# Designing a minibinder for a DUF4417 domain-containing protein

The target is a DUF4417 domain-containing protein.

Target sequence: MEWIPFNDISKPFKATQGIHMFVDDYRMKRLWAQPDRYLAILELAGCVASPDFSIYQDTPEALNIYCHYMKHWLAAYWQSYGIKVIPTICWGSKKTFSWCFDGEPTNAPVIVSSVGTQKNPESAKAFLDGYNTMLERLSPTVILLYGKKPKECTGNIVEIAPFYDSVVRRRKNVSV

Starting binder sequence: MKRSERLSREELANMMLAAKDQIVEYLAERFGMSEEEVNYFGIDVLSELYDEGYEPDPESPEFRRVLEAAEKIFEGML

Structure prediction before any mutation:
Amino acid sequence: MEWIPFNDISKPFKATQGIHMFVDDYRMKRLWAQPDRYLAILELAGCVASPDFSIYQDTPEALNIYCHYMKHWLAAYWQSYGIKVIPTICWGSKKTFSWCFDGEPTNAPVIVSSVGTQKNPESAKAFLDGYNTMLERLSPTVILLYGKKPKECTGNIVEIAPFYDSVVRRRKNVSV
Amino acid sequence: MKRSERLSREELANMMLAAKDQIVEYLAERFGMSEEEVNYFGIDVLSELYDEGYEPDPESPEFRRVLEAAEKIFEGML
């Protein structure tokens, strides 16, 4: 299945395509503020990843729990219209492991992002700890991974290539 | 009344995406950018048009006003 970032949907759109939500945070705010606006577009996709309301190590726990709530509320809302939803899984520090997998399906596909997690050994370790806890808690049938697969990550992983943002000219300005 | 109120959900989605694609094409020419570069903002421009009360419908006689509004919106994003 081909995965398209939420902001890059174009014609022709196929029912065999999925929509992923690893896009700028302001777009998640729009999804939350206007839950009805995108519904018809999301229904065209073969499946949709639940929203990436990220939780962070240095964010107060109440705010992280609220992000978890918003993700599940929108996912359930989309499901009530018959949209197939793939859960976007994220975690913060180890103390979030007591709740951050709550409400997620077991023995089913999941989607995660490794982008920005491999900058240093401490970040890589934190990612791996949450990733392995996810495997233990959810037993996913396939792990859709946005970004490069870390060498220590195991399981049935399918990589999704990160979206290039040509407007910011990152590749052209650096390597030309 | 409005065409959007008479459409099935699939037809509405296709109208919204068709409008977005025409807006992207228009903006790409106006700003000397590729359609791919502009499409990064395509859903954002569409959303702000709805926030301002426009109904982007490529078959509407008012669509020229939508394109002009989209130009102002997109300029503010650059």

All structures and effects described here are computed predictions and may not reflect real binding.

## Helix 2 at position 40

Assuming the binder acquires Y40Q, the complex is predicted to be far less stable. The binder's Tyr40, in helix 2, packs against the target's Phe163 and hydrogen-bonds to Asp24, while its backbone bonds to Asn7 and Arg27. With glutamine, no reliable binding arrangement emerges. Glutamine could still offer the backbone bonds, so the missing tyrosine side chain is the likelier cause. The starting sequence remains the working design.

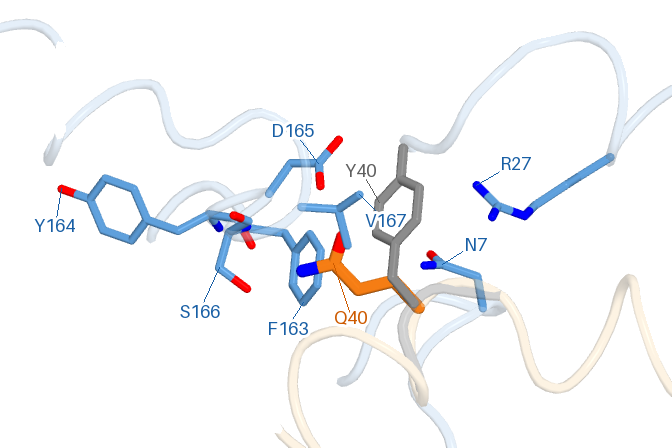
Y40Q overlaid on the earlier pose near target Asn7, Arg27 and Phe163, with the old side chain gray, the new one orange and target residues blue. Dashes in these pictures mark polar contacts in a single prediction; the text goes by what most predictions agree on, which may be fewer bonds.

## Helix 1 and the end of helix 2

For the R9E/D51Q variant, predicted affinity falls steeply relative to the working design. The binder's Arg9, in helix 1, packs against the target's Glu43 and Tyr81 and forms a salt bridge with Glu43. Its Asp51, in helix 2, pairs with target Arg37. The replacements would put a negative charge beside Glu43 and remove one beside Arg37. The variant has no dependable placement, and either change could be responsible. Both are dropped.

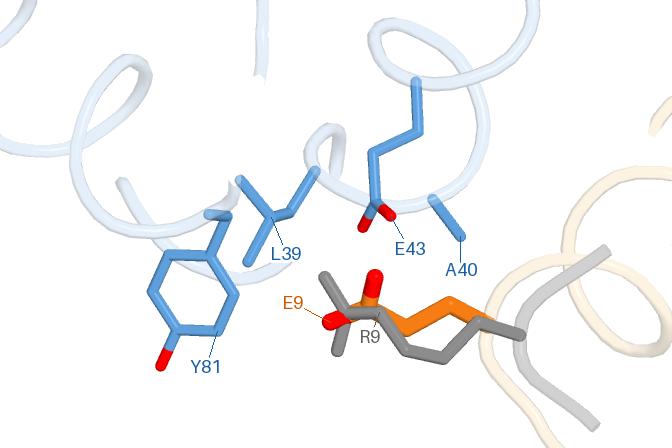
R9E overlaid on the earlier pose, with target Glu43 and Tyr81.

Modelled binding after R9G is much worse than that of the working design, and the binder's position becomes uncertain. Glycine supplies neither charge nor a side chain to pack, and it tends to loosen helices. This design shows that changing position 9 alone is enough to disrupt the predicted complex. Arg9 stays.

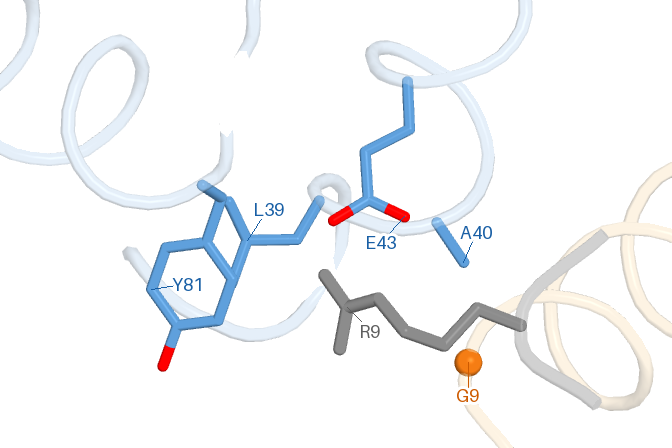
R9G beside target Leu39, Ala40, Glu43 and Tyr81.

Think of R9K as a downgrade to predicted binding, though a milder one than glycine. Lysine keeps the positive charge, yet it too gives no trustworthy pose. Charge probably helps without being sufficient: arginine's broad, flat tip may be better at engaging the target's Glu43 and Tyr81 together. Arg9 is again retained.

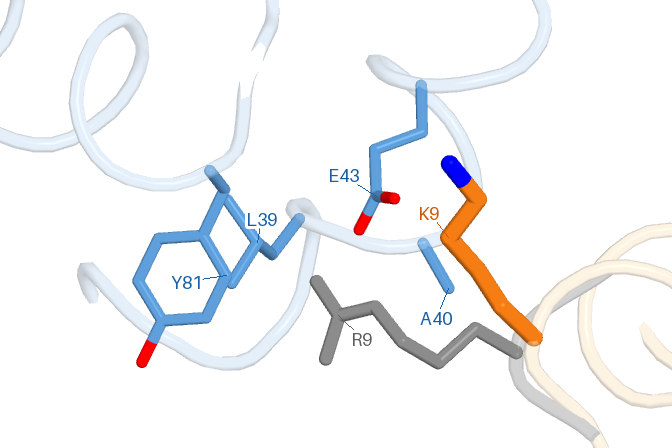
R9K overlaid on the earlier pose, near target Glu43 and Tyr81.

With A13V/Y50W, binding is expected to worsen greatly. The binder's Ala13, in helix 1, fits against target Ala40 and Leu44, while its Tyr50, in helix 2, lies on target Arg37. Both replacements add bulk, and the variant finds no convincing fit. Crowding is plausible at either site, so neither can be singled out, and neither replacement is kept.

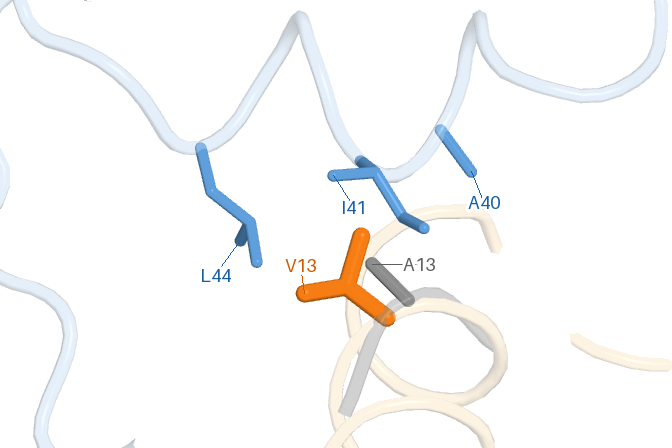
A13V overlaid on the earlier pose, among target Ala40, Ile41 and Leu44.

## The two helices and the target's arginines

M16Q/E37Y comes next, and it is predicted to improve binding. In helix 1, the binder's Met16 packs on target Ile41, whereas Gln16 only grazes Arg37, Ala40 and Ile41. In helix 2, the binder's Glu37 rests on target Val167, whereas Tyr37 packs against Val168, Arg171 and Lys172. An aromatic ring suits both valine and the long hydrocarbon stems of basic residues.

The binder's Ser34 also gains a hydrogen bond to the backbone of target Arg171, and its Tyr40 picks up Val168 while losing Asp24. The broader packing may explain the gain, but the two replacements are never tested separately. Both enter the working design.

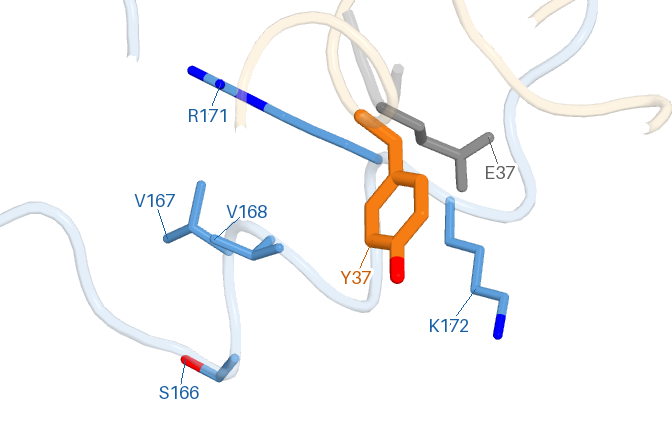
E37Y with target Val167, Val168, Arg171 and Lys172.

If the binder takes on S47D, the complex is expected to be more stable. Its Ser47, in helix 2, hydrogen-bonds to target Arg37 and Tyr38. Asp47 still bonds to both, adds salt bridges with Arg30 and Arg37, and packs against Arg30 and Tyr38. A short acidic side chain appears well matched to this positive patch.

Elsewhere, the binder's Gln16 gains a bond to the backbone of target Arg37, although Ser34 loses its bond to Arg171 and Tyr37 loses contact with Val168 and Lys172. S47D is carried forward.

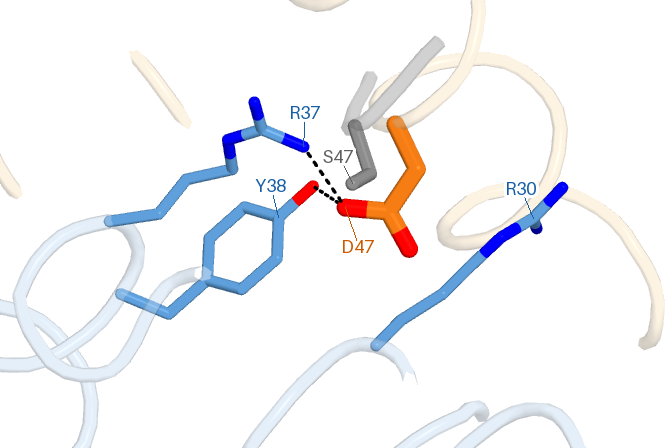
S47D beside target Arg30, Arg37 and Tyr38.

## The middle of helix 2

For Y40F/I43S, computed affinity drops far below that of the working design. The binder's Tyr40 now packs on target Phe163 and Val167, and its Ile43 sits against Phe6, Asn7 and Tyr38. Phenylalanine keeps the ring at position 40 but lacks the hydroxyl, while serine removes most of the nonpolar surface at 43. No stable placement is found. Lost packing at 43 is a reasonable suspect, but the pair cannot tell us whether phenylalanine alone is tolerated. Both replacements are discarded.

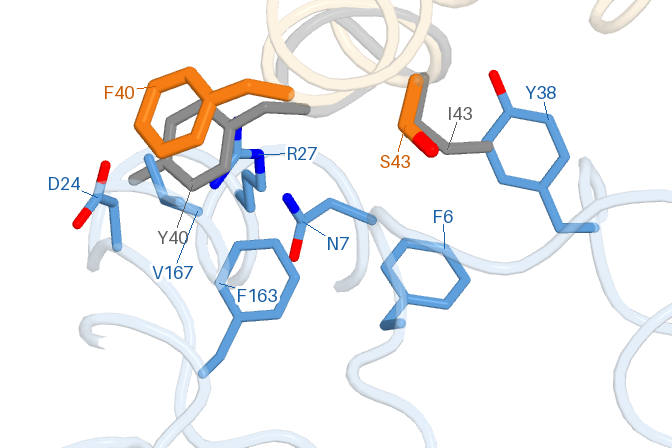
Y40F/I43S overlaid on the earlier pose, with target Phe6, Asn7, Tyr38, Phe163 and Val167.

After N39D, predicted binding is worse than that of the working design. The binder's Asn39 hydrogen-bonds to both the backbone and the side chain of target Asp8. Aspartate has nearly the same shape, but it loses the amide donor and brings a like charge close to Asp8, which probably explains the decline. The binder's Asp21 also loses contact with target Ser10, and its Ile43 with Phe6. Asn39 stays.

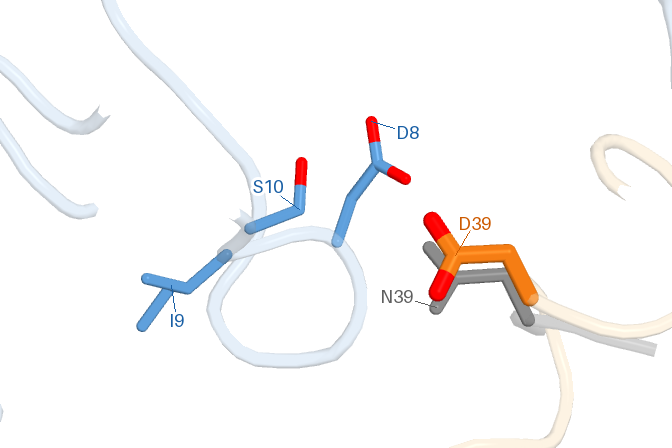
N39D near target Asp8, Ile9 and Ser10.

Consider D47L a major downgrade to expected binding. Leucine cannot reproduce the salt bridges from the binder's Asp47 to target Arg30 and Arg37, or its side-chain hydrogen bond to Tyr38, and the pose becomes unreliable. Taken with the earlier serine, this suggests that the site wants a polar group, preferably a negative one. Asp47 is kept.

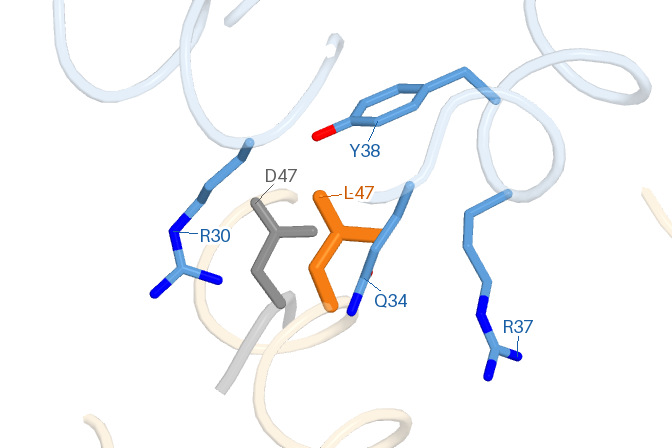
D47L among target Arg30, Gln34, Arg37 and Tyr38.

## Flanking positions

With L12F/E36Q, modelled binding worsens sharply. The binder's Leu12, in helix 1, packs on target Ala40, which the larger Phe12 only brushes. Its Glu36, in helix 2, lies against target Arg170, whereas Gln36 makes no consistent contact. The backbone bond from binder Asp47 to target Tyr38 also disappears. Poorer fit at 12 and lost charge attraction at 36 could each contribute. The working design is unchanged.

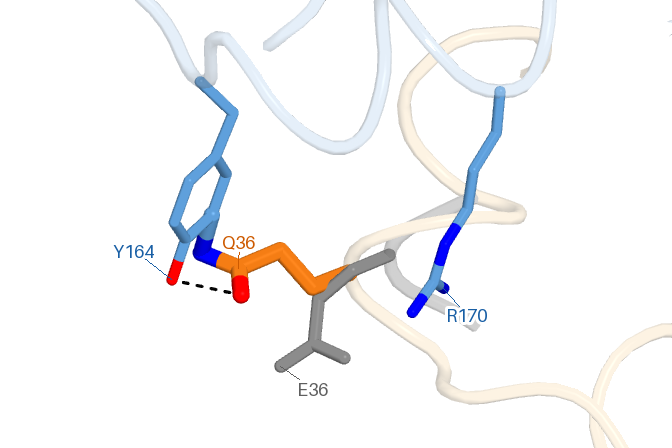
E36Q near target Tyr164 and Arg170.

L46M is the next replacement, and it is predicted to improve binding. The binder's Leu46, in helix 2, packs on target Tyr38, but Met46 makes only glancing contact, so the local interaction does not explain the result. The gains appear in the binder loop before helix 2: Met33 packs on target Lys172, and Ser34 hydrogen-bonds to the backbones of Arg171 and Lys172. Flexible methionine may let the binder settle differently. L46M joins the working design.

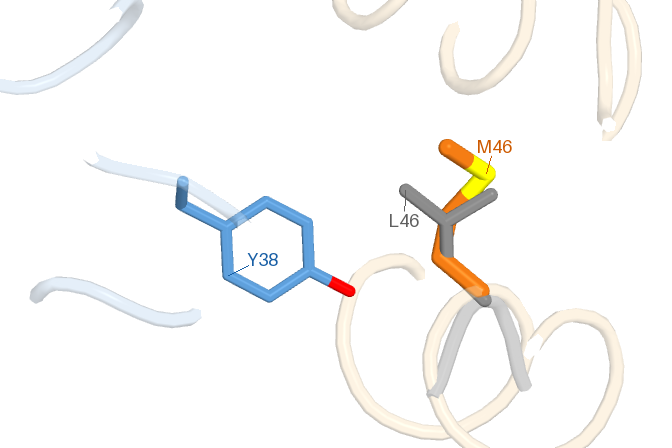
L46M beside target Tyr38.

## Helix 2 around target Tyr38

Assuming the binder acquires Y40I/I43K, the predicted complex is much less stable. Its Tyr40 now packs on target Val168, and its Ile43 still meets Phe6, Asn7 and Tyr38. The replacements remove the ring at 40 and put a charge against aromatic residues at 43. Either could account for the absence of a well-defined pose, and neither is adopted.

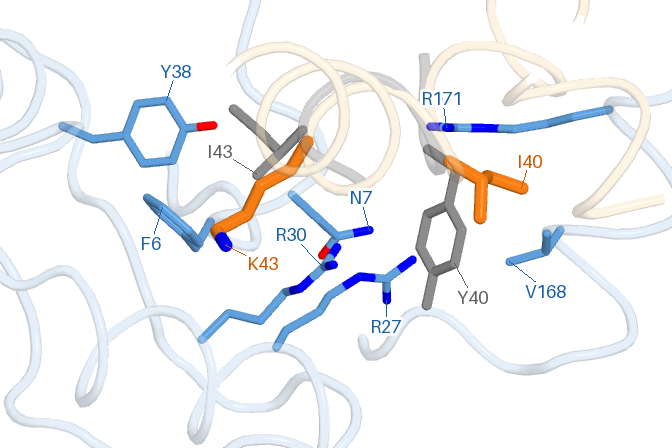
Y40I/I43K overlaid on the earlier pose, with target Phe6, Asn7, Tyr38 and Val168.

For the E48W/Y50E variant, expected affinity falls a long way. The binder's Glu48 forms a salt bridge with target Arg30, whereas Trp48 has no lasting target contact. At binder position 50, tyrosine packs on target Arg37 and Tyr38, while glutamate gains a salt bridge with Arg37 but gives up Tyr38.

The binder's Tyr40 regains its bond to target Asp24, but Gln16 loses its bond to Arg37, and Lys20 and Met33 lose packing on Ile9 and Lys172, respectively. The new salt bridge apparently cannot offset the combined losses, and both replacements are set aside.

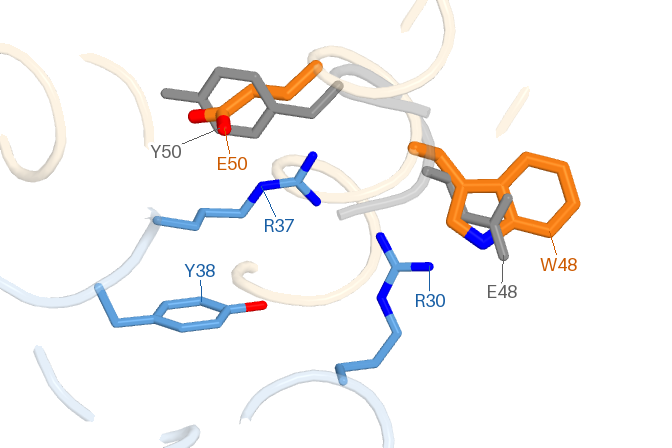
E48W/Y50E with target Arg30, Arg37 and Tyr38.

Predicted binding after I43R is far worse than that of the working design, with no credible pose. Here binder position 43 changes alone. Arginine is long and charged, and probably cannot take isoleucine's compact place against target Phe6, Asn7 and Tyr38. That reading also fits the paired designs containing serine or lysine here. Ile43 stays.

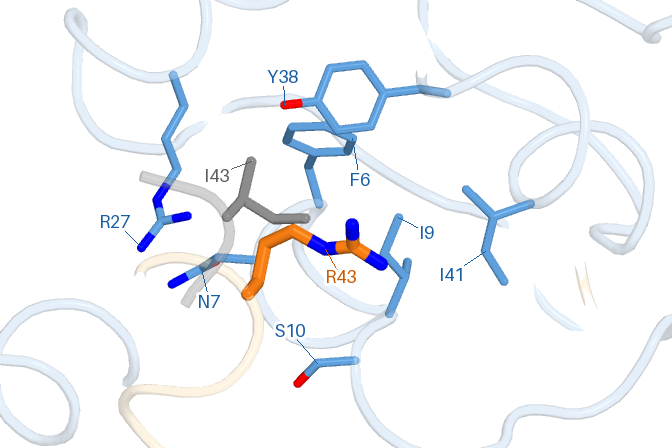
I43R near target Phe6, Asn7, Arg27 and Tyr38.

## The whole interface

The best design carries M16Q/E37Y/L46M/S47D. It is predicted to bind far better than the starting sequence, and its interface is modelled with confidence.

Final binder sequence: MKRSERLSREELANMQLAAKDQIVEYLAERFGMSEEYVNYFGIDVMDELYDEGYEPDPESPEFRRVLEAAEKIFEGML

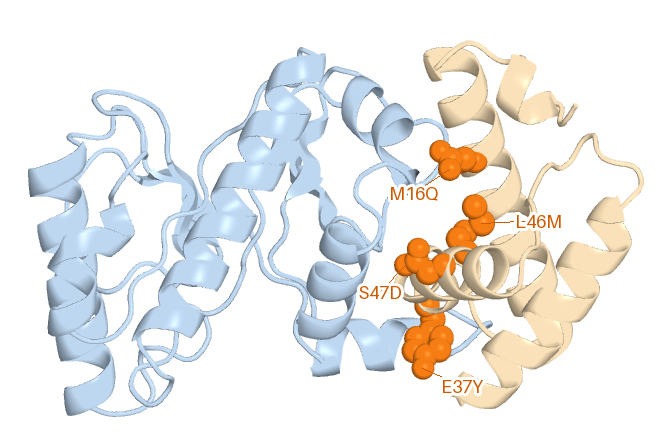
The final complex, with the target pale blue, the binder pale orange and side chains that differ from the start as orange spheres.

On binder helix 1, the predictions favor Arg9 against target Glu43 and Tyr81, where even lysine falls short. They favor keeping Leu12 and Ala13 against target Ala40, although larger residues there were tried only in pairs.

On helix 2, they favor Tyr40, nonpolar Ile43 against target Phe6 and Tyr38, and neutral Asn39 beside target Asp8. The target's Arg27, Arg30 and Arg37 are met by the binder's acidic Asp44, Asp47, Glu48 and Asp51, with the clearest evidence for Asp47. Binder Tyr37, facing target Val168, Arg171 and Lys172, is favored together with Gln16, and Met46 seems to help indirectly.

The predictions argue against replacing Arg9 or Tyr40, placing a negative charge at 39, putting polar or charged side chains at 43, or making position 47 hydrophobic.